Reshaping a nanobody against a DUF2493 domain-containing protein

The nanobody covers a largely hydrophobic helix face on a DUF2493 domain-containing protein from Pseudomonadota, together with flanking loops and a nearby strand.

Target: MTIIVCGGRHFSNYSYLHGFLNCLNIIRPITRIRHGNASGADTYADEWARNLGIPREPCPAHWVRYGKAAGPIRNGDMLSMGDVDLVVAFPGGRGTADMVEQAKAAGVGVILA

Starting nanobody: QVQLQESGGGLVQAGGSLRLSCAASRSDLFRAMSNWYRQPPGMQRELVATIEIGGSTNYADSVKGRFTISRDRARNTVYLQMNSLKPEDTGVYYCNALALDRRTGDIGVYWGQGTQVTVSS

Computed backbone of the complex, before any changes:
Amino acid sequence: MTIIVCGGRHFSNYSYLHGFLNCLNIIRPITRIRHGNASGADTYADEWARNLGIPREPCPAHWVRYGKAAGPIRNGDMLSMGDVDLVVAFPGGRGTADMVEQAKAAGVGVILA
Amino acid sequence: QVQLQESGGGLVQAGGSLRLSCAASRSDLFRAMSNWYRQPPGMQRELVATIEIGGSTNYADSVKGRFTISRDRARNTVYLQMNSLKPEDTGVYYCNALALDRRTGDIGVYWGQGTQVTVSS
């Protein structure tokens, strides 16, 4: 499956994120990850996928171009790129809540990790 | 809807043992991957042990050789046997289950409410 990983930019629990994604990967194989290329959860998910040789799609926000709207726009872009089976949300703030809300509106399943 | 309930937590001296139980009310745990997580005081939640649908087990390095995860089909219960307990094993222990609907590909993720384990020196 293709998943989007999101979570706080200050999320620091690397071992929890890796353990959770390992369990998820066993139950339904992850073949590609997409993330916002932010610090915290996004970085740890990227490293997890790299260690396992799972294809990664970093999707950075364009802050210079869009200002405060860059995060929500990037979150929408990750969903509109298609082929997303699941959003996995680790603890986070407003950006994570926005990702979850947009996923639900798009009919994409959400796991709150 | 699956509901998970942990039990068996408590206060124990270092070197002691506890057995945690996780009972499911509406789903067969033998059709799910089951996990134990823990949250030590002032720290973040971490994976402790896993039992897969096929019965394969995995453990965090910090608990290998001391903890054993198992299942009892008749009771629809997953256990964590914790031996040789140390003060650093103190925390809230959470049961978790992942169930795949193979027809739809949907994944159900279920959490218990947690049970406190306190290991005194």
């Amino acid at each position: 499956m293709t998943i989007i990983v999101c979570g706080g930019r200050h999320f620091s629990n690397y071992s929890y994120l890796h353990g959770f994604l390992n369990c998820l990967n066993i139950i339904r194989p992850i073949t590609r990850i997409r993330h916002g290329n932010a610090s915290g959860a996004d970085t740890y998910a990227d490293e997890w996928a790299r260690n396992l040789g799972i294809p990664r799609e970093p999707c950075p926000a364009h802050w210079v171009r869009y200002g405060k709207a860059a995060g929500p726009i990037r979150n929408g872009d990750m969903l509109s790129m298609g082929d997303v089976d699941l959003v996995v949300a680790f603890p986070g703030g407003r950006g994570t809540a926005d990702m979850v809300e947009q996923a639900k509106a798009a009919g994409v399943g959400v796991i709150l990790a | 809807q699956v509901q998970l309930q942990e039990s068996g937590g408590g206060l124990v001296q270092a070197g002691g043992s506890l057995r945690l139980s996780c009972a499911a009310s509406r789903s067969d745990l033998f059709r799910a991957m089951s996990n134990w997580y823990r949250q030590p005081p002032g720290m973040q939640r971490e994976l402790v042990a896993t039992i897969e649908i096929g019965g394969s087990t995995n453990y965090a390095d910090s608990v290998k050789g001391r903890f054993t995860i198992s299942r009892d089909r008749a009771r629809n219960t997953v256990y964590l046997q914790m031996n040789s307990l140390k003060p650093e094993d103190t925390g809230v222990y959470y049961c978790n289950a992942l169930a795949l609907d193979r027809r739809t590909g949907d994944i159900g993720v279920y959490w218990g409410q947690g049970t406190q384990v306190t290991v005194s020196s």

Numbering runs sequentially along each chain, without an antibody scheme. All structures and outcomes here come from computational prediction, and none has been measured.

At the outset, the binder's CDR1 rests Met33 on target Cys23, Ile26 and Ile27, while its framework meets target Tyr16. In CDR3, Leu98 lies against target Cys23, Leu24 and Ile27, and Ile107 against target Met1, Leu24, Arg28 and Ile111. Each candidate makes two binder substitutions in the baseline, the best design so far.

The first candidate, p.Leu98Val with p.Ile107Val, comes out far behind in the prediction. No reliable binding arrangement emerges. Shortening two CDR3 side chains that both reach target Leu24 plausibly leaves the hydrophobic surface underfilled.

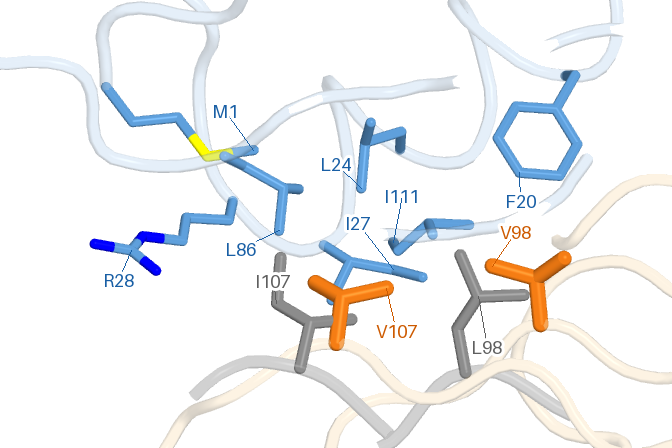
Binder p.Leu98Val and p.Ile107Val near target Leu24, Ile27 and Ile111, with old side chains gray, new ones orange and target residues blue. Each close-up shows one of several predicted models, with close polar atoms joined by dashes; the text counts only contacts that most of the models share.

Combining p.Gly105Arg and p.Ile107Tyr scores far below the baseline, again without a dependable pose. Binder Gly105 hydrogen-bonds through its backbone to target Arg28, so arginine may bring charge repulsion, while tyrosine may be too bulky for the neighboring site.

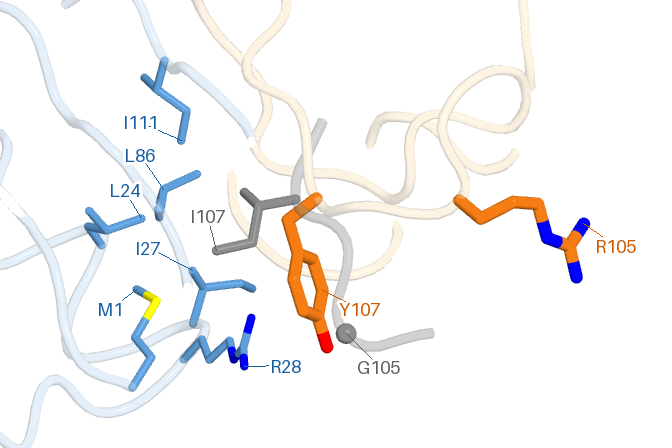
Binder p.Gly105Arg and p.Ile107Tyr, overlaid on the earlier pose, near target Leu24 and Arg28.

With p.Asn35Ile and p.Ile107Asp, the prediction is about level, and the baseline stays. Aspartate gives up the hydrophobic packing at 107, only grazing target Leu86 and Ile111. In CDR1, however, Ile35 leans on target Cys23 more than asparagine does, and binder Trp111 gains contacts with target Tyr16 and Leu112. Gains may offset losses.

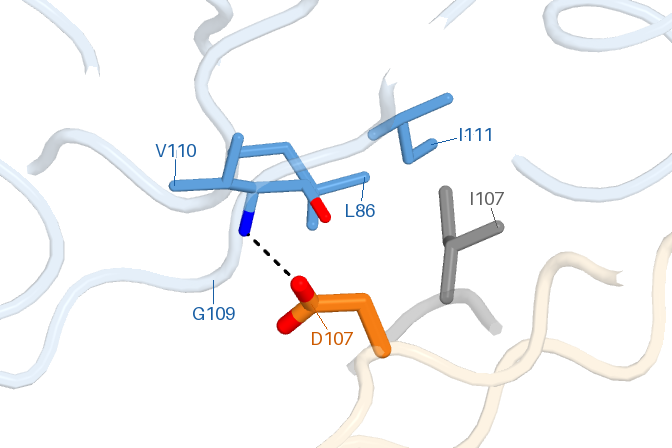
Binder p.Ile107Asp near target Leu86 and Ile111, with the old binder overlaid on the new pose.

The pair p.Asn58Asp and p.Ile107Pro is predicted to bind far better and becomes the baseline. Proline keeps target Met1, Leu24 and Arg28, trading Ile111 for Leu86, while Asp58 in CDR2 just reaches target Ser15. The pose shifts, bringing binder Met33 off target Ile26 and onto Tyr16, Gly19 and Phe20. This reseating may explain the gain, though neither substitution is isolated.

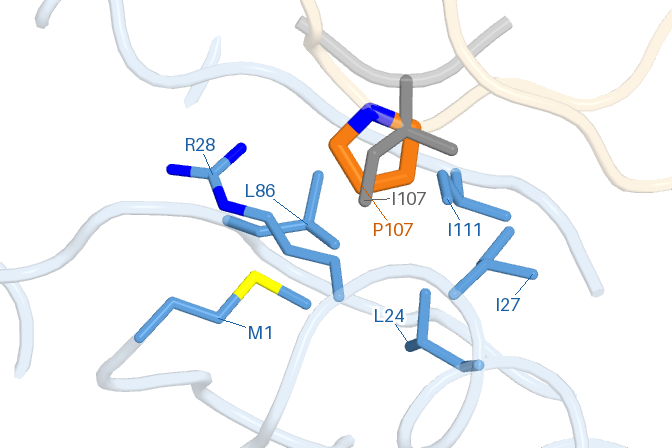
Binder p.Ile107Pro among target Met1, Leu24, Arg28 and Leu86.

Next, p.Ser56Thr with p.Pro107Ile falls far behind in the prediction. Position 56 in CDR2 has no lasting target contact either way. Isoleucine regains target Ile111, but the pose slides back and binder Met33 leaves target Tyr16, Gly19 and Phe20, suggesting that proline helps hold the newer seating.

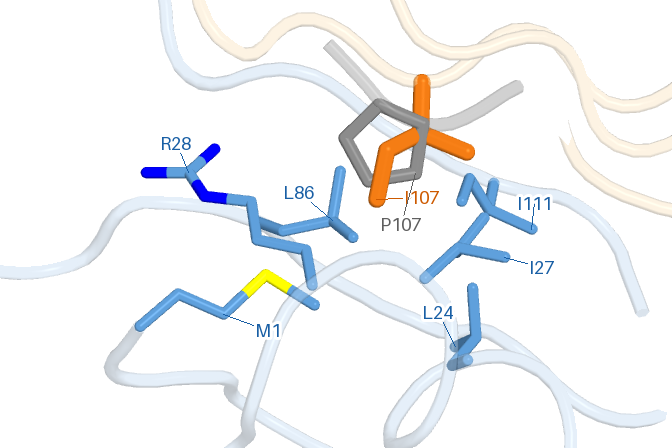
Binder p.Pro107Ile among target Met1, Leu24, Ile27, Arg28 and Ile111.

The candidate carrying p.Glu52Tyr and p.Arg103Val scores above the baseline and replaces it. In CDR2, glutamate touches target Cys23, whereas tyrosine also covers Gly19, which binder Met33 relinquishes. Glycine leaves room on a helix for a flat ring, a likely source of the gain, since position 103 in CDR3 stays clear of the target.

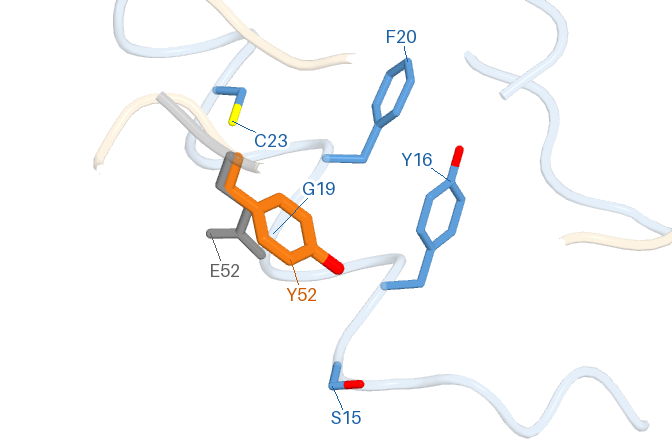
Binder p.Glu52Tyr beside target Gly19 and Cys23.

Substitutions p.Tyr52Ile and p.Leu100Tyr are predicted to bind worse. Ile52 keeps target Cys23 but uncovers Gly19, and Tyr100 in CDR3 merely inherits leucine's contact with target Ile27. Binder Ile53 and Pro107 also lose packing, consistent with a looser fit.

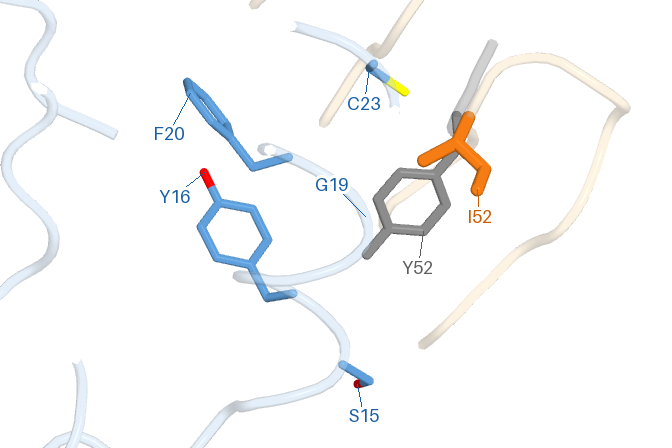
Binder p.Tyr52Ile near target Gly19 and Cys23.

Together, p.Ala32Val and p.Asp58Gly score about the same as the baseline and are not kept. In CDR1, valine adds target Cys23 to alanine's contact with Ile27, while glycine forfeits the hydrogen bond Asp58 now makes to target Ser15. The effects may cancel.

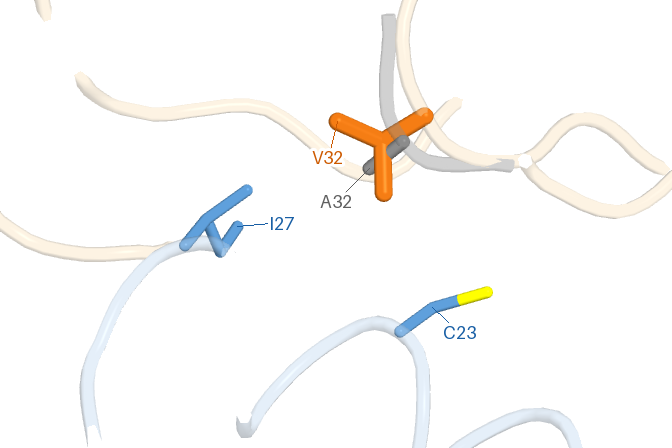
Binder p.Ala32Val beside target Cys23 and Ile27.

Pairing p.Leu98Val with p.Pro107Asp scores far below the baseline. No credible pose remains, where binder Leu98 had spanned target Phe20, Cys23, Leu24 and Ile27. Asp107 is tolerated in an earlier setting, whereas both Val98 candidates lose their pose, so suspicion falls on shortening the leucine.

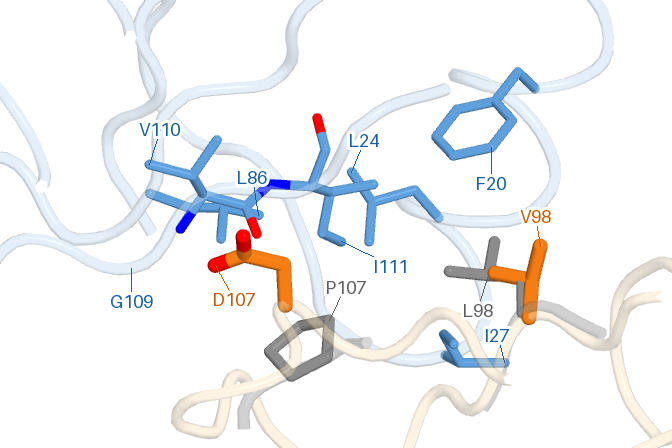
Binder p.Leu98Val and p.Pro107Asp, overlaid on the earlier pose, near target Phe20, Leu24 and Leu86.

With p.Leu100Lys and p.Asp106Glu, the candidate comes out behind in the prediction. Lys100 still touches target Ile27, and Glu106 preserves the salt bridge to target Arg28, but binder Gly105 loses its hydrogen bond and Pro107 sheds packing. A positive charge near Arg28, or the longer acid, may disturb CDR3.

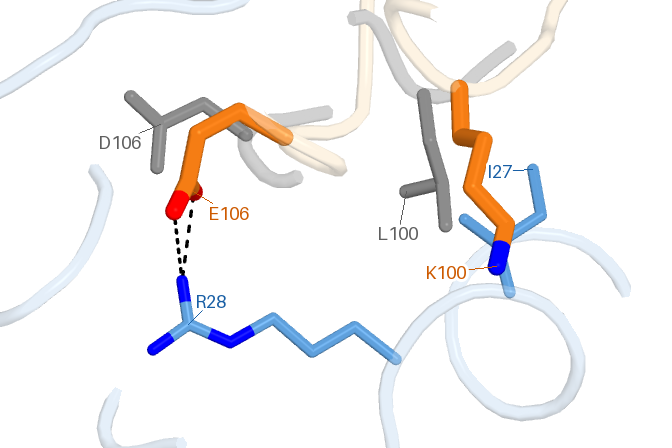
Binder p.Leu100Lys and p.Asp106Glu beside target Ile27 and Arg28.

The combination of p.Tyr52Leu and p.Gly108Trp is predicted to bind far worse. The binder moves, carrying position 52 from target Gly19 and Cys23 over to Leu86, Gly109 and Ile111. Binder Gly108 brushes target Ile111, but tryptophan finds no stable partner. Either the lost ring or the added CDR3 bulk could be responsible.

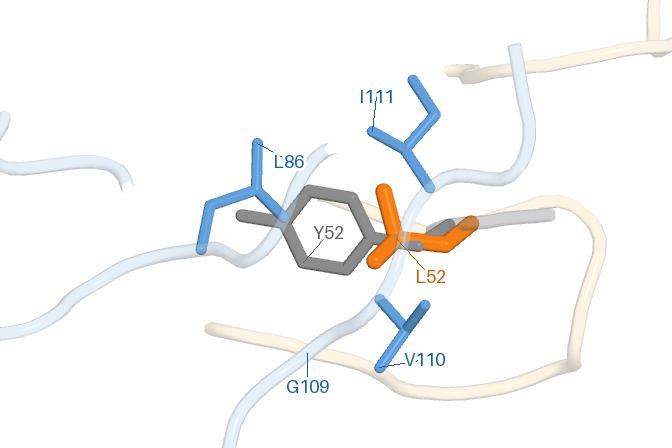
Binder p.Tyr52Leu near target Leu86, Gly109 and Ile111, with the old binder overlaid on the new pose.

Introducing p.Leu100Met and p.Gly108Leu puts the candidate far behind in the prediction. Methionine retains target Ile27, but Leu108 makes no lasting contact, and the shifted pose takes binder Met33 and Leu47 off target Tyr16. The loop may need glycine's small size or backbone freedom.

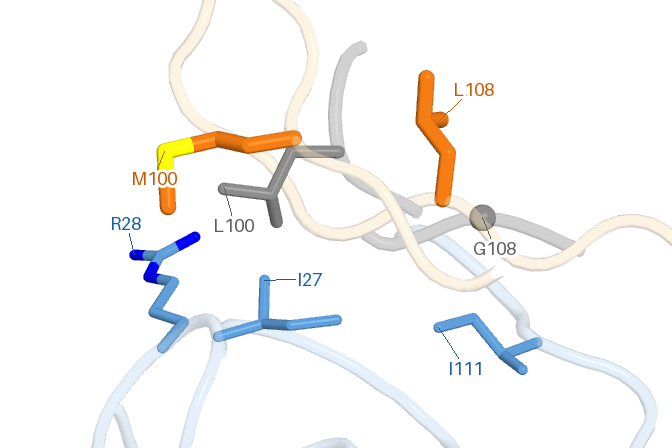
Binder p.Leu100Met and p.Gly108Leu near target Ile27, Arg28 and Ile111.

A candidate with p.Asn35Leu and p.Gly105His scores far below the baseline. Leucine replaces a hydrogen bond to target Tyr16 with nonpolar packing, while His105 keeps the backbone bond to target Arg28. The lost polar link may matter, though these contacts hardly explain so large a drop.

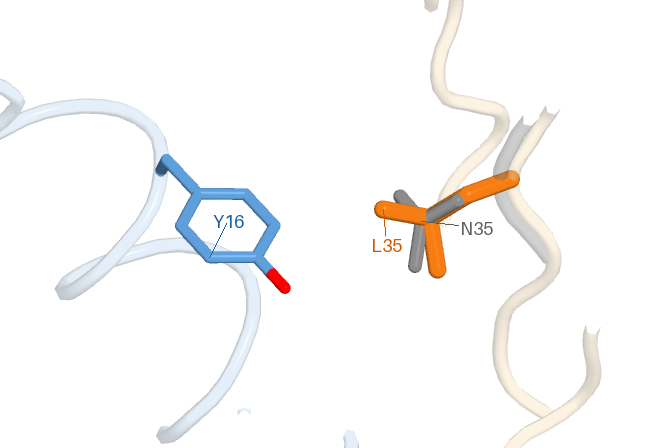
Binder p.Asn35Leu beside target Tyr16.

Making p.Tyr52Phe and p.Pro107Ile gives far worse predicted binding. Phenylalanine still covers target Gly19 and Cys23, and isoleucine exchanges target Met1 and Leu86 for Ile27 and Ile111. The contacts reveal no clear cause, and the missing hydroxyl cannot be separated from the missing proline.

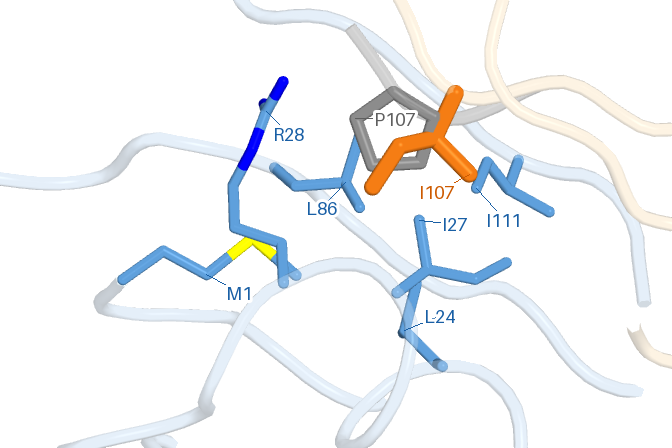
Binder p.Pro107Ile near target Leu24, Ile27, Arg28 and Ile111.

The pairing of p.Leu100Glu and p.Pro107Ile comes out ahead in the prediction and becomes the baseline. Glu100 trades packing on target Ile27 for a salt bridge to target Arg28, while Ile107 makes the same contacts as in the preceding candidate. Because restoring isoleucine accompanies losses with other partners, the new charge pair is the likelier benefit.

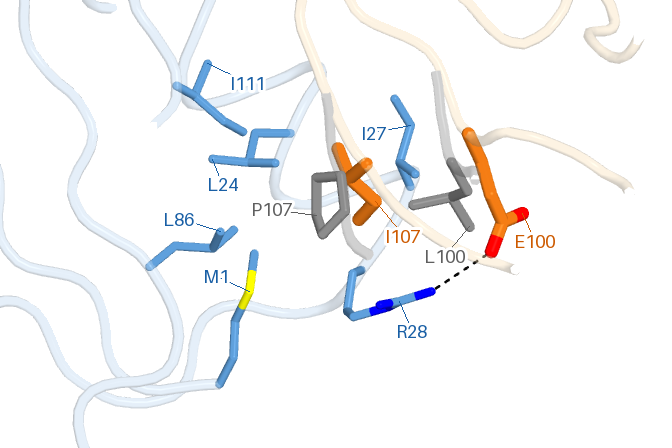
Binder p.Leu100Glu and p.Pro107Ile near target Leu24, Ile27 and Arg28.

Substituting p.Arg31Asn and p.Ile107Trp scores far below the baseline. No trustworthy pose is found. Arg31 in CDR1 hydrogen-bonds to the backbone of target Ile26, which asparagine may be too short to reach, and tryptophan, like tyrosine, may overcrowd the site at 107.

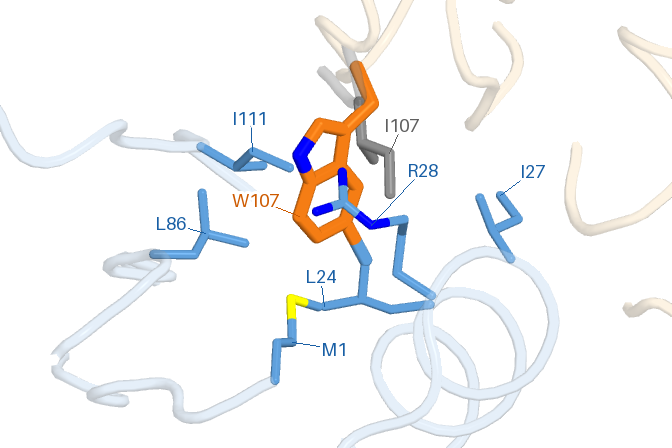
Binder p.Ile107Trp near target Leu24, Ile27, Arg28 and Ile111.

With p.Leu98Ile and p.Gly108Glu, predicted binding is far worse. Ile98 keeps only target Ile27, losing Phe20, Cys23 and Leu24, and Glu108 finds no partner. The binder slips toward its starting pose, with Met33 leaving target Tyr16 and Phe20. Branching next to the backbone at 98, or losing glycine, could each spoil the fit.

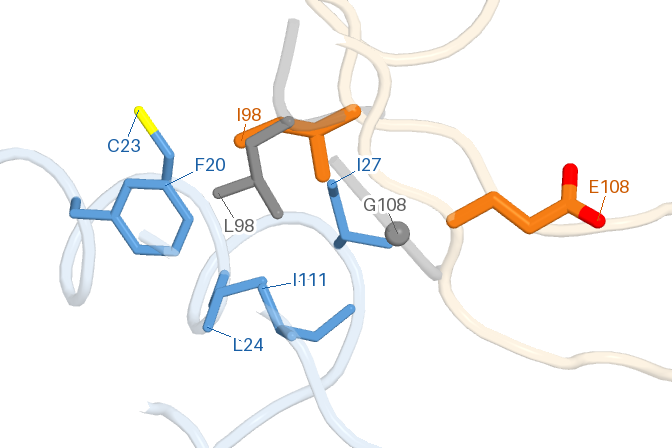
Binder p.Leu98Ile and p.Gly108Glu near target Phe20, Cys23, Leu24 and Ile111.

The best design overall carries p.Glu52Tyr, p.Asn58Asp, p.Leu100Glu and p.Arg103Val, with position 107 back at isoleucine. It scores far above the starting nanobody, and its interface is predicted with confidence.

Final nanobody: QVQLQESGGGLVQAGGSLRLSCAASRSDLFRAMSNWYRQPPGMQRELVATIYIGGSTDYADSVKGRFTISRDRARNTVYLQMNSLKPEDTGVYYCNALAEDRVTGDIGVYWGQGTQVTVSS

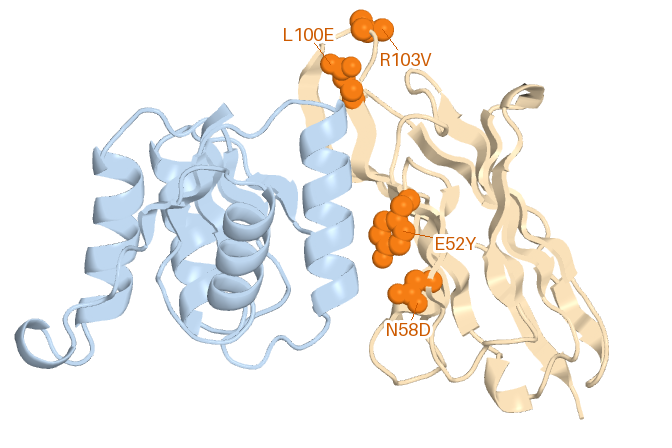
The final complex, with the target pale blue, the binder pale orange and side chains that differ from the start as orange spheres.

The predictions favor hydrophobic coverage of the target helix. Binder Met33 and Leu47 meet target Tyr16, Leu98 spans target Phe20, Cys23, Leu24 and Ile27, and Ile53 and Val109 complete the patch. At 52, they favor tyrosine over target Gly19 and Cys23. At 107, they favor a compact nonpolar residue against target Leu24, either proline or isoleucine depending on its companions.

At the rim, the favored design offers target Arg28 an acid at binder position 100 and the backbone of Gly105, while binder Arg31 bonds to the backbone of target Ile26. Although substitutions are only tested in pairs, the predictions argue against valine or isoleucine at 98, large aromatics at 107, positive charges near target Arg28, and replacing binder Gly105 or Gly108.